# What does this CheW-like domain ask of a binder's side chains?

## Which surface does the binder cover?

The binder covers a largely greasy patch on a CheW-like domain-containing protein from Deinococcus. Strands form its floor, loops form its rim, and a few charged residues lie among the oily ones. The binder is a 64-residue minibinder with three helices. Its structures and the effect of every mutation are computed, not measured: a structure prediction model's scoring of the interface stands behind each call.

Target sequence: MTRLERRAARLAAPLDAQRPPVNALLLRVAGEEYAAPLAQLLEILPANLTALPRTAPHVAGLQVVRGELLGVLRADVLLTGRAHPPPRPGRVLVTAAGAGTCGLLVDDATDLVWVDDQLQPAPFHSPGVSGLTAAGLAVLDLHRLLHALPAPWRPAP

Starting binder sequence: MKKLSEKEQIKEALKIILEVIEDPKLKKEFKKKLDKNEEFKTVKEFIEWLKEVNKALDKFEEEN

Modelled complex:
Amino acid sequence: MTRLERRAARLAAPLDAQRPPVNALLLRVAGEEYAAPLAQLLEILPANLTALPRTAPHVAGLQVVRGELLGVLRADVLLTGRAHPPPRPGRVLVTAAGAGTCGLLVDDATDLVWVDDQLQPAPFHSPGVSGLTAAGLAVLDLHRLLHALPAPWRPAP
Amino acid sequence: MKKLSEKEQIKEALKIILEVIEDPKLKKEFKKKLDKNEEFKTVKEFIEWLKEVNKALDKFEEEN
Repeated sequence: MTRLERRAARLAAPLDAQRPPVNALLLRVAGEEYAAPLAQLLEILPANLTALPRTAPHVAGLQVVRGELLGVLRADVLLTGRAHPPPRPGRVLVTAAGAGTCGLLVDDATDLVWVDDQLQPAPFHSPGVSGLTAAGLAVLDLHRLLHALPAPWRPAP
Repeated sequence: MKKLSEKEQIKEALKIILEVIEDPKLKKEFKKKLDKNEEFKTVKEFIEWLKEVNKALDKFEEEN
């Protein structure tokens, strides 16, 4: 057994005993709670947007991330069909979008939670909602939510 | 993984911005920037220009 394998074995054992598992981000958009799968998230940023003038309502603007431009879309418009008062300060969820990345502006990111992969059908039509948990929490599919829009606009990292 | 230069990032951003801007006069202005790809050397310069565009539009709306 190598040095590396012994170190990995020691690290893995204590972690299982110390923390409940989590697989989703609890977030808020337009006063409603949703969960987003962590597997779809590349990072979570404080919002720091530069607006684009005279765009479609779903476009929030641009954010500079480590010297690179990130296009950001409004989750409230994508989920509800309407713009709501902009969040202050707001959060940007970064996810893969085609060959690049895209940001999604949400009101807040509040906690990490476990979401069962057995979801109930949502009682409403929303292209970005995978379903509901037993407790009624809507679970998002960020890639499907973004698919209904023009191609993402950030170059591949 | 390929890294785009700042000029290449601005070029790609302008192409996408042209798809989402709805005002024809603004499309023309952003198209000019895309065609003259050398006006911005850095992402910072591009962002500052964009902020000035927003300020000019806000001022126009207040006066009209």

On the target, Leu62, Val64 and Leu69 supply strand surface, while Thr50 to Val59 form a long loop. Trp153 stands in another loop near the chain's end. The charged residues are Glu68 and Arg54.

In the starting binder, helix 1 brings Gln9, Ile16, Ile17 and Val20 to this surface. Helix 2 brings Leu26 and Phe30 to the target's Pro53. Helix 3 lays Val43, Phe46, Ile47 and Leu50 along the strands and the neighboring loop, with Asn54, Leu57 and Glu61 further along.

Each trial below changes the parent sequence, meaning the best design so far.

## Trial 1: Q9S + I21Q + F46L

Is the Q9S + I21Q + F46L variant predicted to improve on the parent sequence for binding the target? The mutations fall in helix 1, the loop after it, and helix 3.

Result: No, it is a predicted step backward, and the parent sequence stays. Gln9 rests on the target's Glu68 and its side chain hydrogen-bonds to the backbone of Leu69. Ser9 keeps that hydrogen bond but loses the contact with Glu68, plausibly because it is shorter. Gln21 gains a side-chain hydrogen bond to the backbone of Pro53, and Leu46 still meets Leu69. The three mutations come together, so the loss can't be pinned on one.

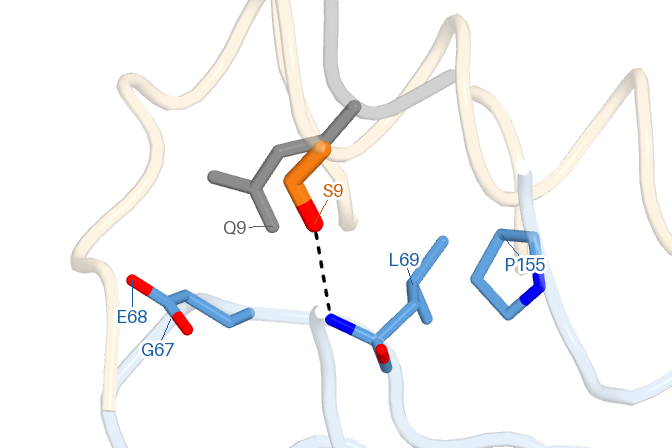
Close-up of Q9S near the target's Glu68 and Leu69, with the old side chain in gray, the new one in orange and the target's residues in blue. Dashes in these pictures mark polar contacts in a single prediction; the text counts only contacts that most of the models share.

## Trial 2: N54A

Identify the impact of N54A, a single mutation in helix 3, on the predicted binding strength of this binder.

Result: Predicted binding strength decreases, so the parent sequence is kept. The side chain of Asn54 hydrogen-bonds to the backbone of the target's Ala51. Ala54 has no polar group to offer there and makes no lasting contact of its own. As this is the only mutation, the lost hydrogen bond is the likely reason for the decline.

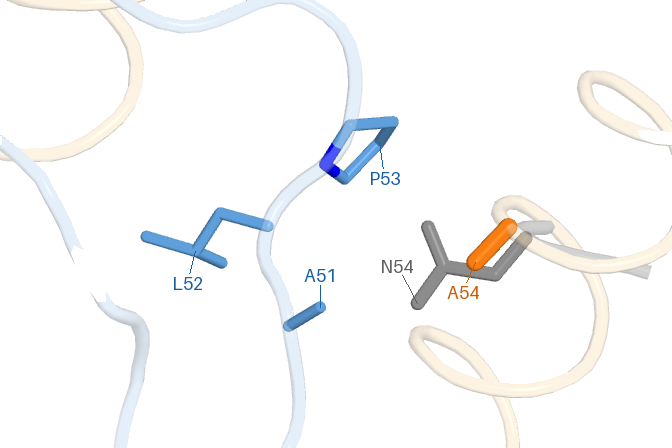
Close-up of N54A beside the target's Ala51, Leu52 and Pro53.

## Trial 3: I10L + A13L + F30M

Does I10L + A13L + F30M cost us anything in predicted binding to the target? Two mutations sit in helix 1 and one in helix 2.

Result: Yes, some binding is predicted to be lost, and the parent sequence remains. Leu13 now rests on the target's Leu69, which Ala13 only grazes, while residue 10 stays marginal either way. Met30, however, drops the contact that Phe30 makes with Pro53, and the unchanged Gln9 loses both its contact with Glu68 and its hydrogen bond to Leu69. One possible reading is that the bulk added to helix 1 disturbs Gln9, but the trial doesn't separate the three.

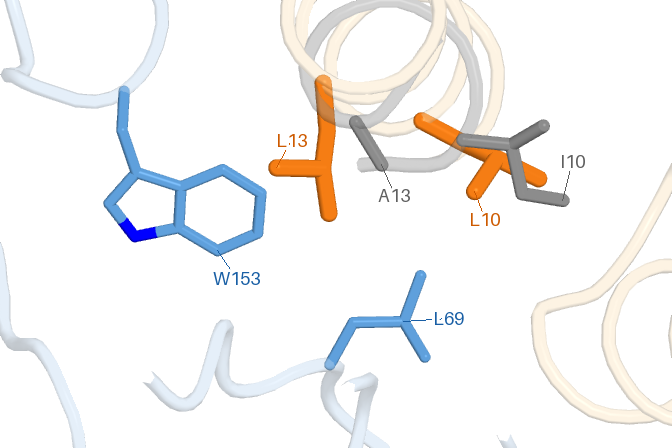
Close-up of A13L and I10L near the target's Leu69 and Trp153.

## Trial 4: I10V + A13N + F46L

Is the I10V + A13N + F46L variant a predicted improvement over the parent sequence? It alters two helix 1 positions and one in helix 3.

Result: No, the model expects weaker binding, and the parent sequence stands. Asn13 touches the target's Leu69, but Val10 reaches nothing steadily and Leu46 keeps only a slight contact with Leu69, where Phe46 rests firmly. Elsewhere, Gln9 loses its hydrogen bond, Val20 its backbone pairing with Ala56, and Phe30 its contact with Pro53. Leucine's smaller side chain may explain the thinner contact at position 46, though the overall loss belongs to the set.

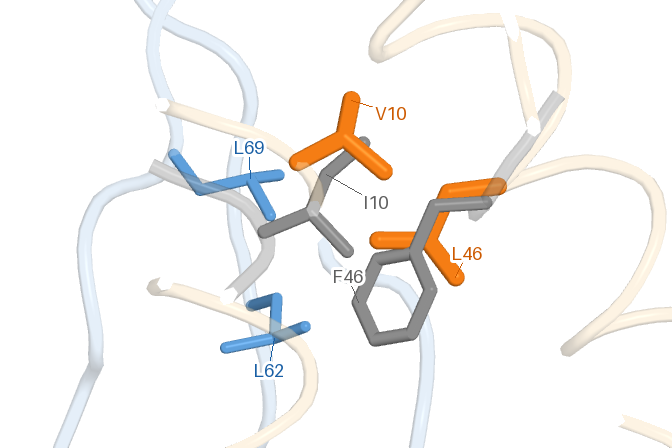
Close-up of F46L and I10V near the target's Leu62 and Leu69.

## Trial 5: L50D

Identify the impact of L50D, a lone mutation in helix 3, on this binder's predicted strength.

Result: Predicted binding strength decreases by a large margin, and the parent sequence is retained. Leu50 sits against the target's Thr50 and Leu52. With Asp50, the model can no longer place the binder on the target with confidence, so there are no new contacts to interpret. The likely reason is that a negative charge is costly to bury where an oily side chain fits.

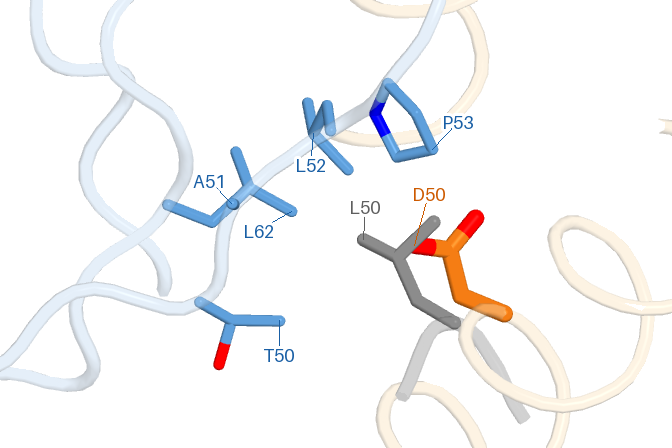
Close-up of L50D among the target's Thr50, Ala51, Leu52, Pro53 and Leu62.

## Trial 6: E12K + K51R + E61Q

Does E12K + K51R + E61Q cost anything in predicted binding? One mutation is in helix 1 and two are in helix 3.

Result: Yes, binding is predicted to weaken, so the parent sequence carries on. Glu61 forms a salt bridge with the target's Arg54, whereas Gln61 merely brushes it. Arg51 also holds Thr50 less firmly than Lys51 does, and residue 12 has no steady contact before or after. Gln61 lacks the negative charge needed to pair with arginine, which may account for part of the loss, but the mutations aren't tested apart.

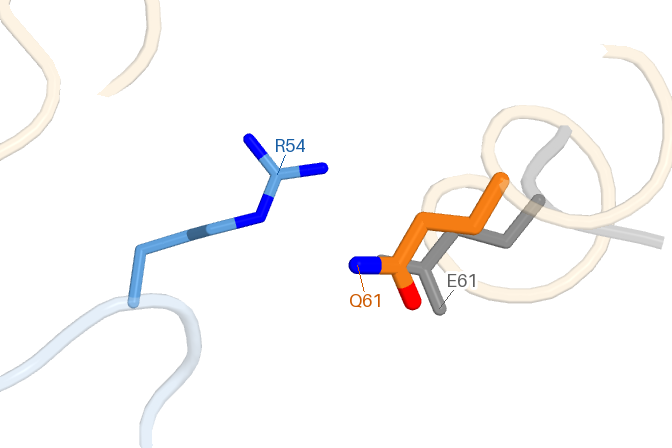
Close-up of E61Q beside the target's Arg54.

## Trial 7: I16W

Is the I16W variant, with one mutation in helix 1, predicted to be an improvement over the parent sequence?

Result: Yes, a large predicted improvement, and I16W becomes part of the parent sequence. Ile16 meets only the target's Trp153. Trp16 keeps that neighbor and adds Leu52, Val59, Leu62, Gly71 and Leu73, reaching both loop and strand residues. Val20 gives up its contact with Trp153 and Lys51 its contact with Thr50, yet the net effect is strongly favorable. The natural inference is that a large aromatic side chain fills greasy space that isoleucine leaves open.

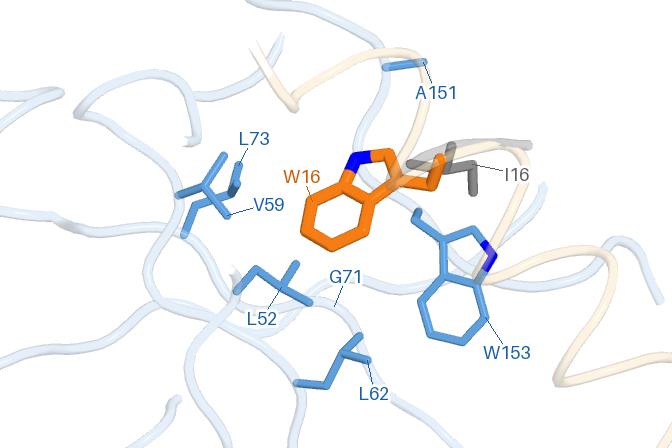
Close-up of I16W among the target's Leu52, Val59, Leu62, Gly71, Leu73, Ala151 and Trp153.

## Trial 8: F46Y

Identify the impact of F46Y, a single helix 3 mutation, on the predicted binding strength of the binder.

Result: Predicted binding strength decreases sharply, and the Trp16 parent sequence stays. Phe46 and Tyr46 both rest on the target's Leu69, so the listed contacts don't explain the size of the drop. The one chemical difference is tyrosine's added hydroxyl, and a polar group may be poorly suited to such an oily spot.

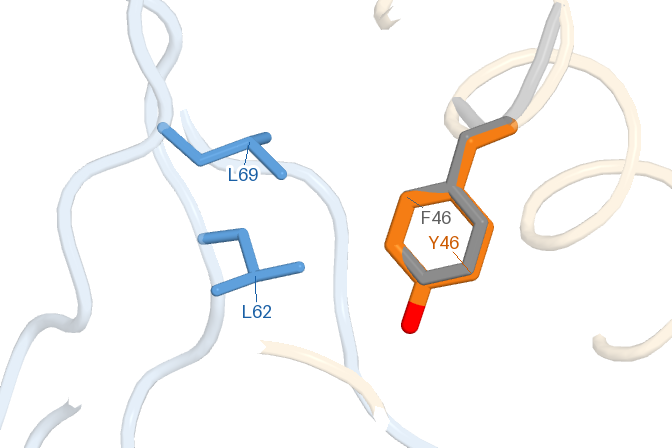
Close-up of F46Y near the target's Leu62 and Leu69.

## Trial 9: F30W

Does F30W, a single mutation in helix 2, cost us anything in predicted binding to the target?

Result: Yes, a predicted loss, and the parent sequence is unchanged. Phe30 and Trp30 both lie against the target's Pro53. The recorded difference is elsewhere: Lys3 no longer rests on Glu68. Tryptophan's extra bulk may fit less well here, but the contacts leave the cause open.

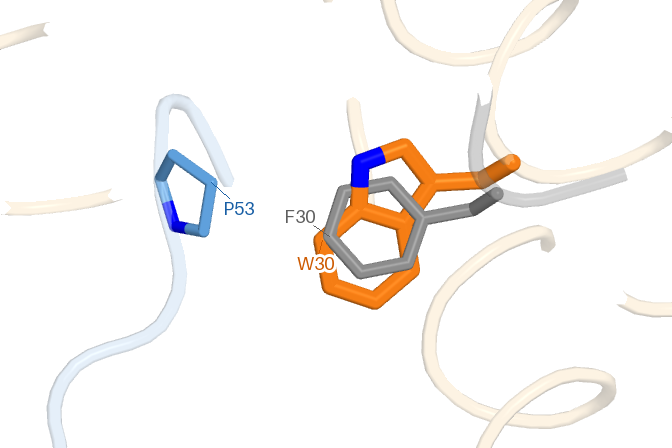
Close-up of F30W beside the target's Pro53.

## Trial 10: K3R + Q9I + I17N

Is the K3R + Q9I + I17N variant predicted to beat the parent sequence? Lys3 lies in the loop ahead of helix 1, and the other two positions are within that helix.

Result: No, it is a predicted step backward, and the parent sequence holds its place. Lys3 forms a salt bridge with the target's Glu68, while Arg3 makes no steady contact despite carrying the same charge. Ile9 touches Glu68 and Leu69 but can't make Gln9's side-chain hydrogen bond. Asn17 still meets Leu52. Lost polar pairing is a plausible contributor, though no single mutation can be held responsible.

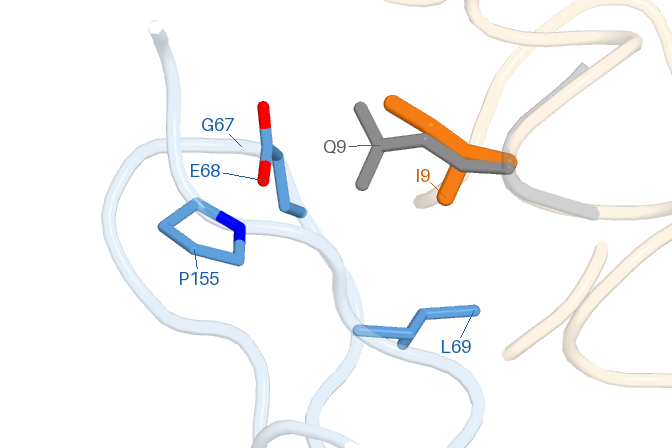
Close-up of Q9I near the target's Gly67, Glu68, Leu69 and Pro155.

## Trial 11: V20N + V43I + N54R

Identify the impact of V20N + V43I + N54R on predicted binding strength. The first mutation is in helix 1, the others in helix 3.

Result: Predicted binding strength increases, a plain gain, and all three mutations join the parent sequence. Asn20 keeps the contacts of Val20 with the target's Thr55 and Val59, as well as the backbone pairing with Ala56. Ile43 keeps Leu69 but trades Val64 for Glu68. The binder's Arg54 gives up Asn54's hydrogen bond and instead lies along Ala51 and Leu52. Arginine's longer side chain may help it cover both, but the gain belongs to the trio.

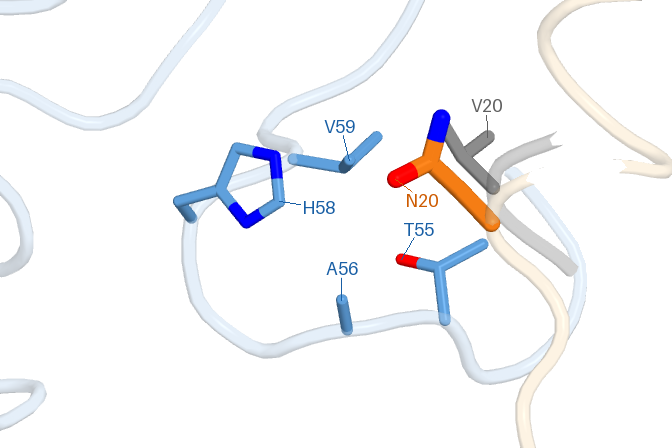
Close-up of V20N near the target's Thr55, Ala56, His58 and Val59.

## Trial 12: I21N + L26E + L50F

Does I21N + L26E + L50F cost anything in predicted binding? The mutations fall in the loop after helix 1, in helix 2 and in helix 3.

Result: Yes, a large predicted loss, and the parent sequence is kept. Glu26 gains a salt bridge with the target's Arg54 but leaves Pro53, which Leu26 also touches. Phe50 still meets Thr50 and Leu52, and residue 21 stays marginal. Phe30 loses Pro53, Phe46 loses Leu62 and Ile47 loses Thr50. A bulkier residue 50 might be pushing its neighbors off, but the trial can't separate that from the other changes.

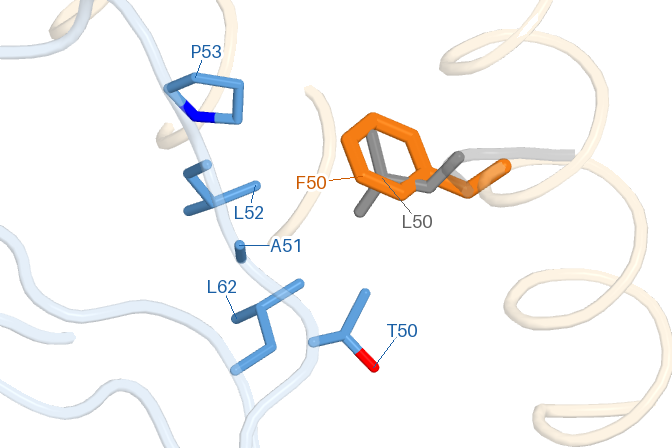
Close-up of L50F among the target's Thr50, Ala51, Leu52, Pro53 and Leu62.

## Trial 13: E12I

Is the E12I variant, a single mutation in helix 1, a predicted improvement over the parent sequence?

Result: No, it is predicted to be on par, and the parent sequence stays. Glu12 rests against the target's Trp153, while Ile12 has no steady contact. Losing that touch changes little, which suggests that it contributes little to the predicted binding.

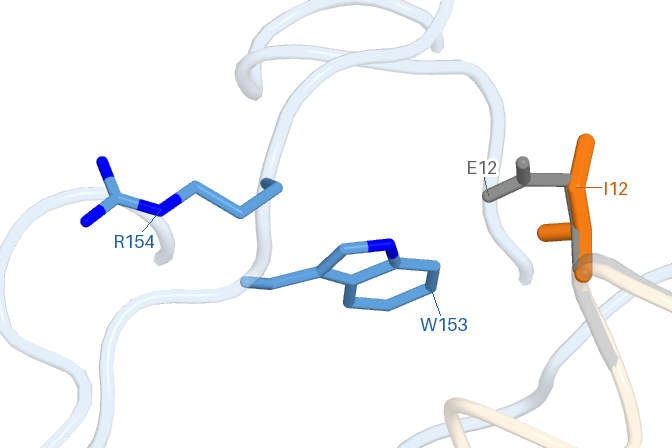
Close-up of E12I near the target's Trp153 and Arg154.

## Trial 14: I47L

Identify the impact of I47L, one mutation in helix 3, on the binder's predicted strength.

Result: Predicted binding strength is essentially unaffected, so the parent sequence is not replaced. Ile47 touches the target's Thr50, Val64 and Leu69; Leu47 keeps the first and last but not Val64. Ala13 picks up Leu62, while Ile43 loses Glu68. Isoleucine and leucine are similar in size and greasiness, a likely reason for the even result.

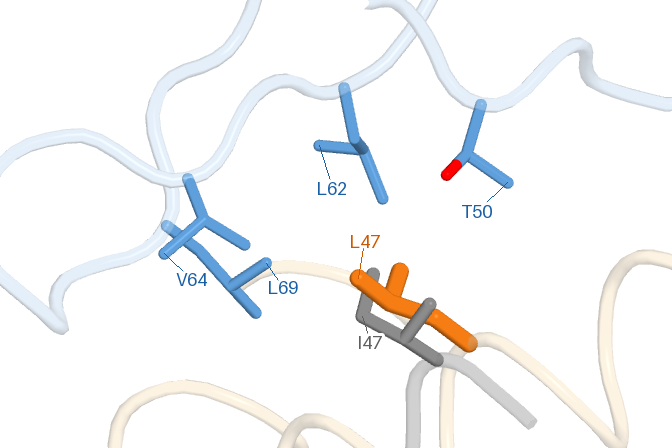
Close-up of I47L among the target's Thr50, Leu62, Val64 and Leu69.

## Trial 15: K2L + E22I + R54I

Does K2L + E22I + R54I cost us binding in the model's view? The first two positions are in loops, the third in helix 3.

Result: Yes, binding is predicted to be lost, and the parent sequence remains. Ile54 touches the target's Pro53 but not Ala51 or Leu52, which the binder's Arg54 covers. Ile22 touches Thr55 and Ala56, and residue 2 matters little by contact. Meanwhile Asp23 loses its salt bridge with the target's Arg54, and Phe30 loses Pro53. Isoleucine's shorter reach at position 54 may contribute, but the three mutations share the result.

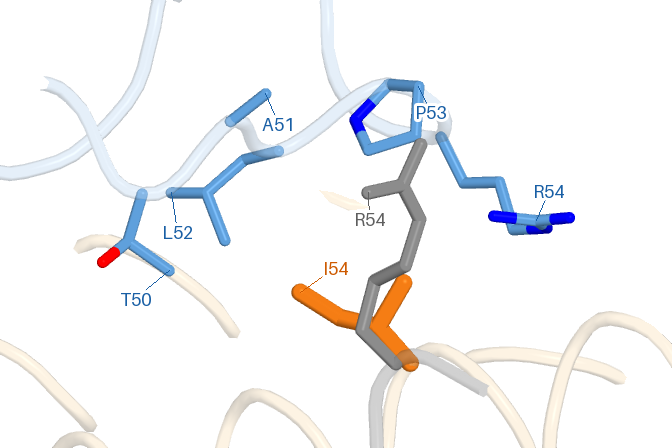
Close-up of R54I near the target's Thr50, Ala51, Leu52, Pro53 and Arg54.

## Trial 16: L4M

Is the L4M variant, mutated in the loop before helix 1, predicted to improve on the parent sequence?

Result: No, it comes out level by prediction, and the parent sequence stands. Leu4 touches the target's Pro155 and Ala156, and Met4 keeps only Pro155. Both side chains are oily and of similar size, which may be why the exchange matters so little.

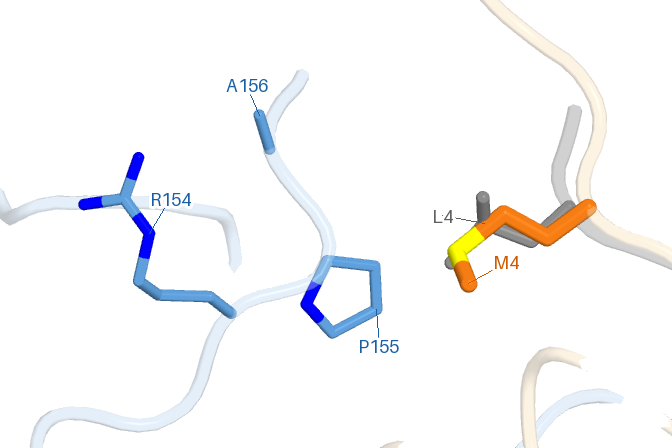
Close-up of L4M near the target's Arg154, Pro155 and Ala156.

## Which design comes out on top?

The best design is the one formed in Trial 11, which carries I16W, V20N, V43I and N54R. It is predicted to be far better than the starting design, with a confidently modelled interface. Whether it binds in reality is unknown.

Final binder sequence: MKKLSEKEQIKEALKWILENIEDPKLKKEFKKKLDKNEEFKTIKEFIEWLKEVRKALDKFEEEN

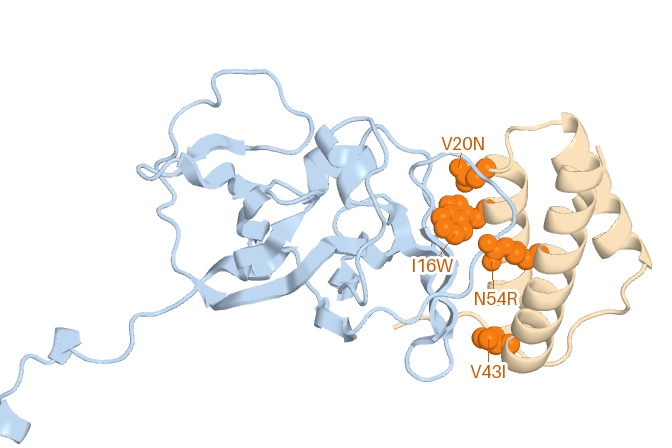
The whole final complex, with the target in pale blue, the binder in pale orange and the side chains that differ from the start as orange spheres.

## What does this target want from a binder?

The predictions favor a large aromatic residue at position 16, where Trp16 spans the target's Leu62, Leu73 and Trp153. This is the clearest gain from a single mutation.

On helix 3, they favor oily side chains facing the strands and the nearby loop. Phe46 is best left alone: tyrosine alone is far worse, and leucine appears only in losing sets. Leu50 tolerates no negative charge, and phenylalanine there belongs to a badly losing set. Position 47 accepts isoleucine or leucine. On helix 2, Phe30 suits Pro53 better than tryptophan does, and methionine appears only in a losing set.

Polar residues earn their place at the edges. Gln9 reaches Glu68 and the backbone of Leu69, and both sets that replace it lose. Position 54 needs more than alanine; arginine arrives in a winning set, and isoleucine in a losing one. Keeping Glu61 opposite the target's Arg54, and Lys3 near Glu68, is sensible but not proven by single mutations.

Positions 4 and 12 look forgiving, at least for L4M and E12I. What to avoid, on these predictions, is charge or an added hydroxyl in the oily center, and trading away polar partners at the rim.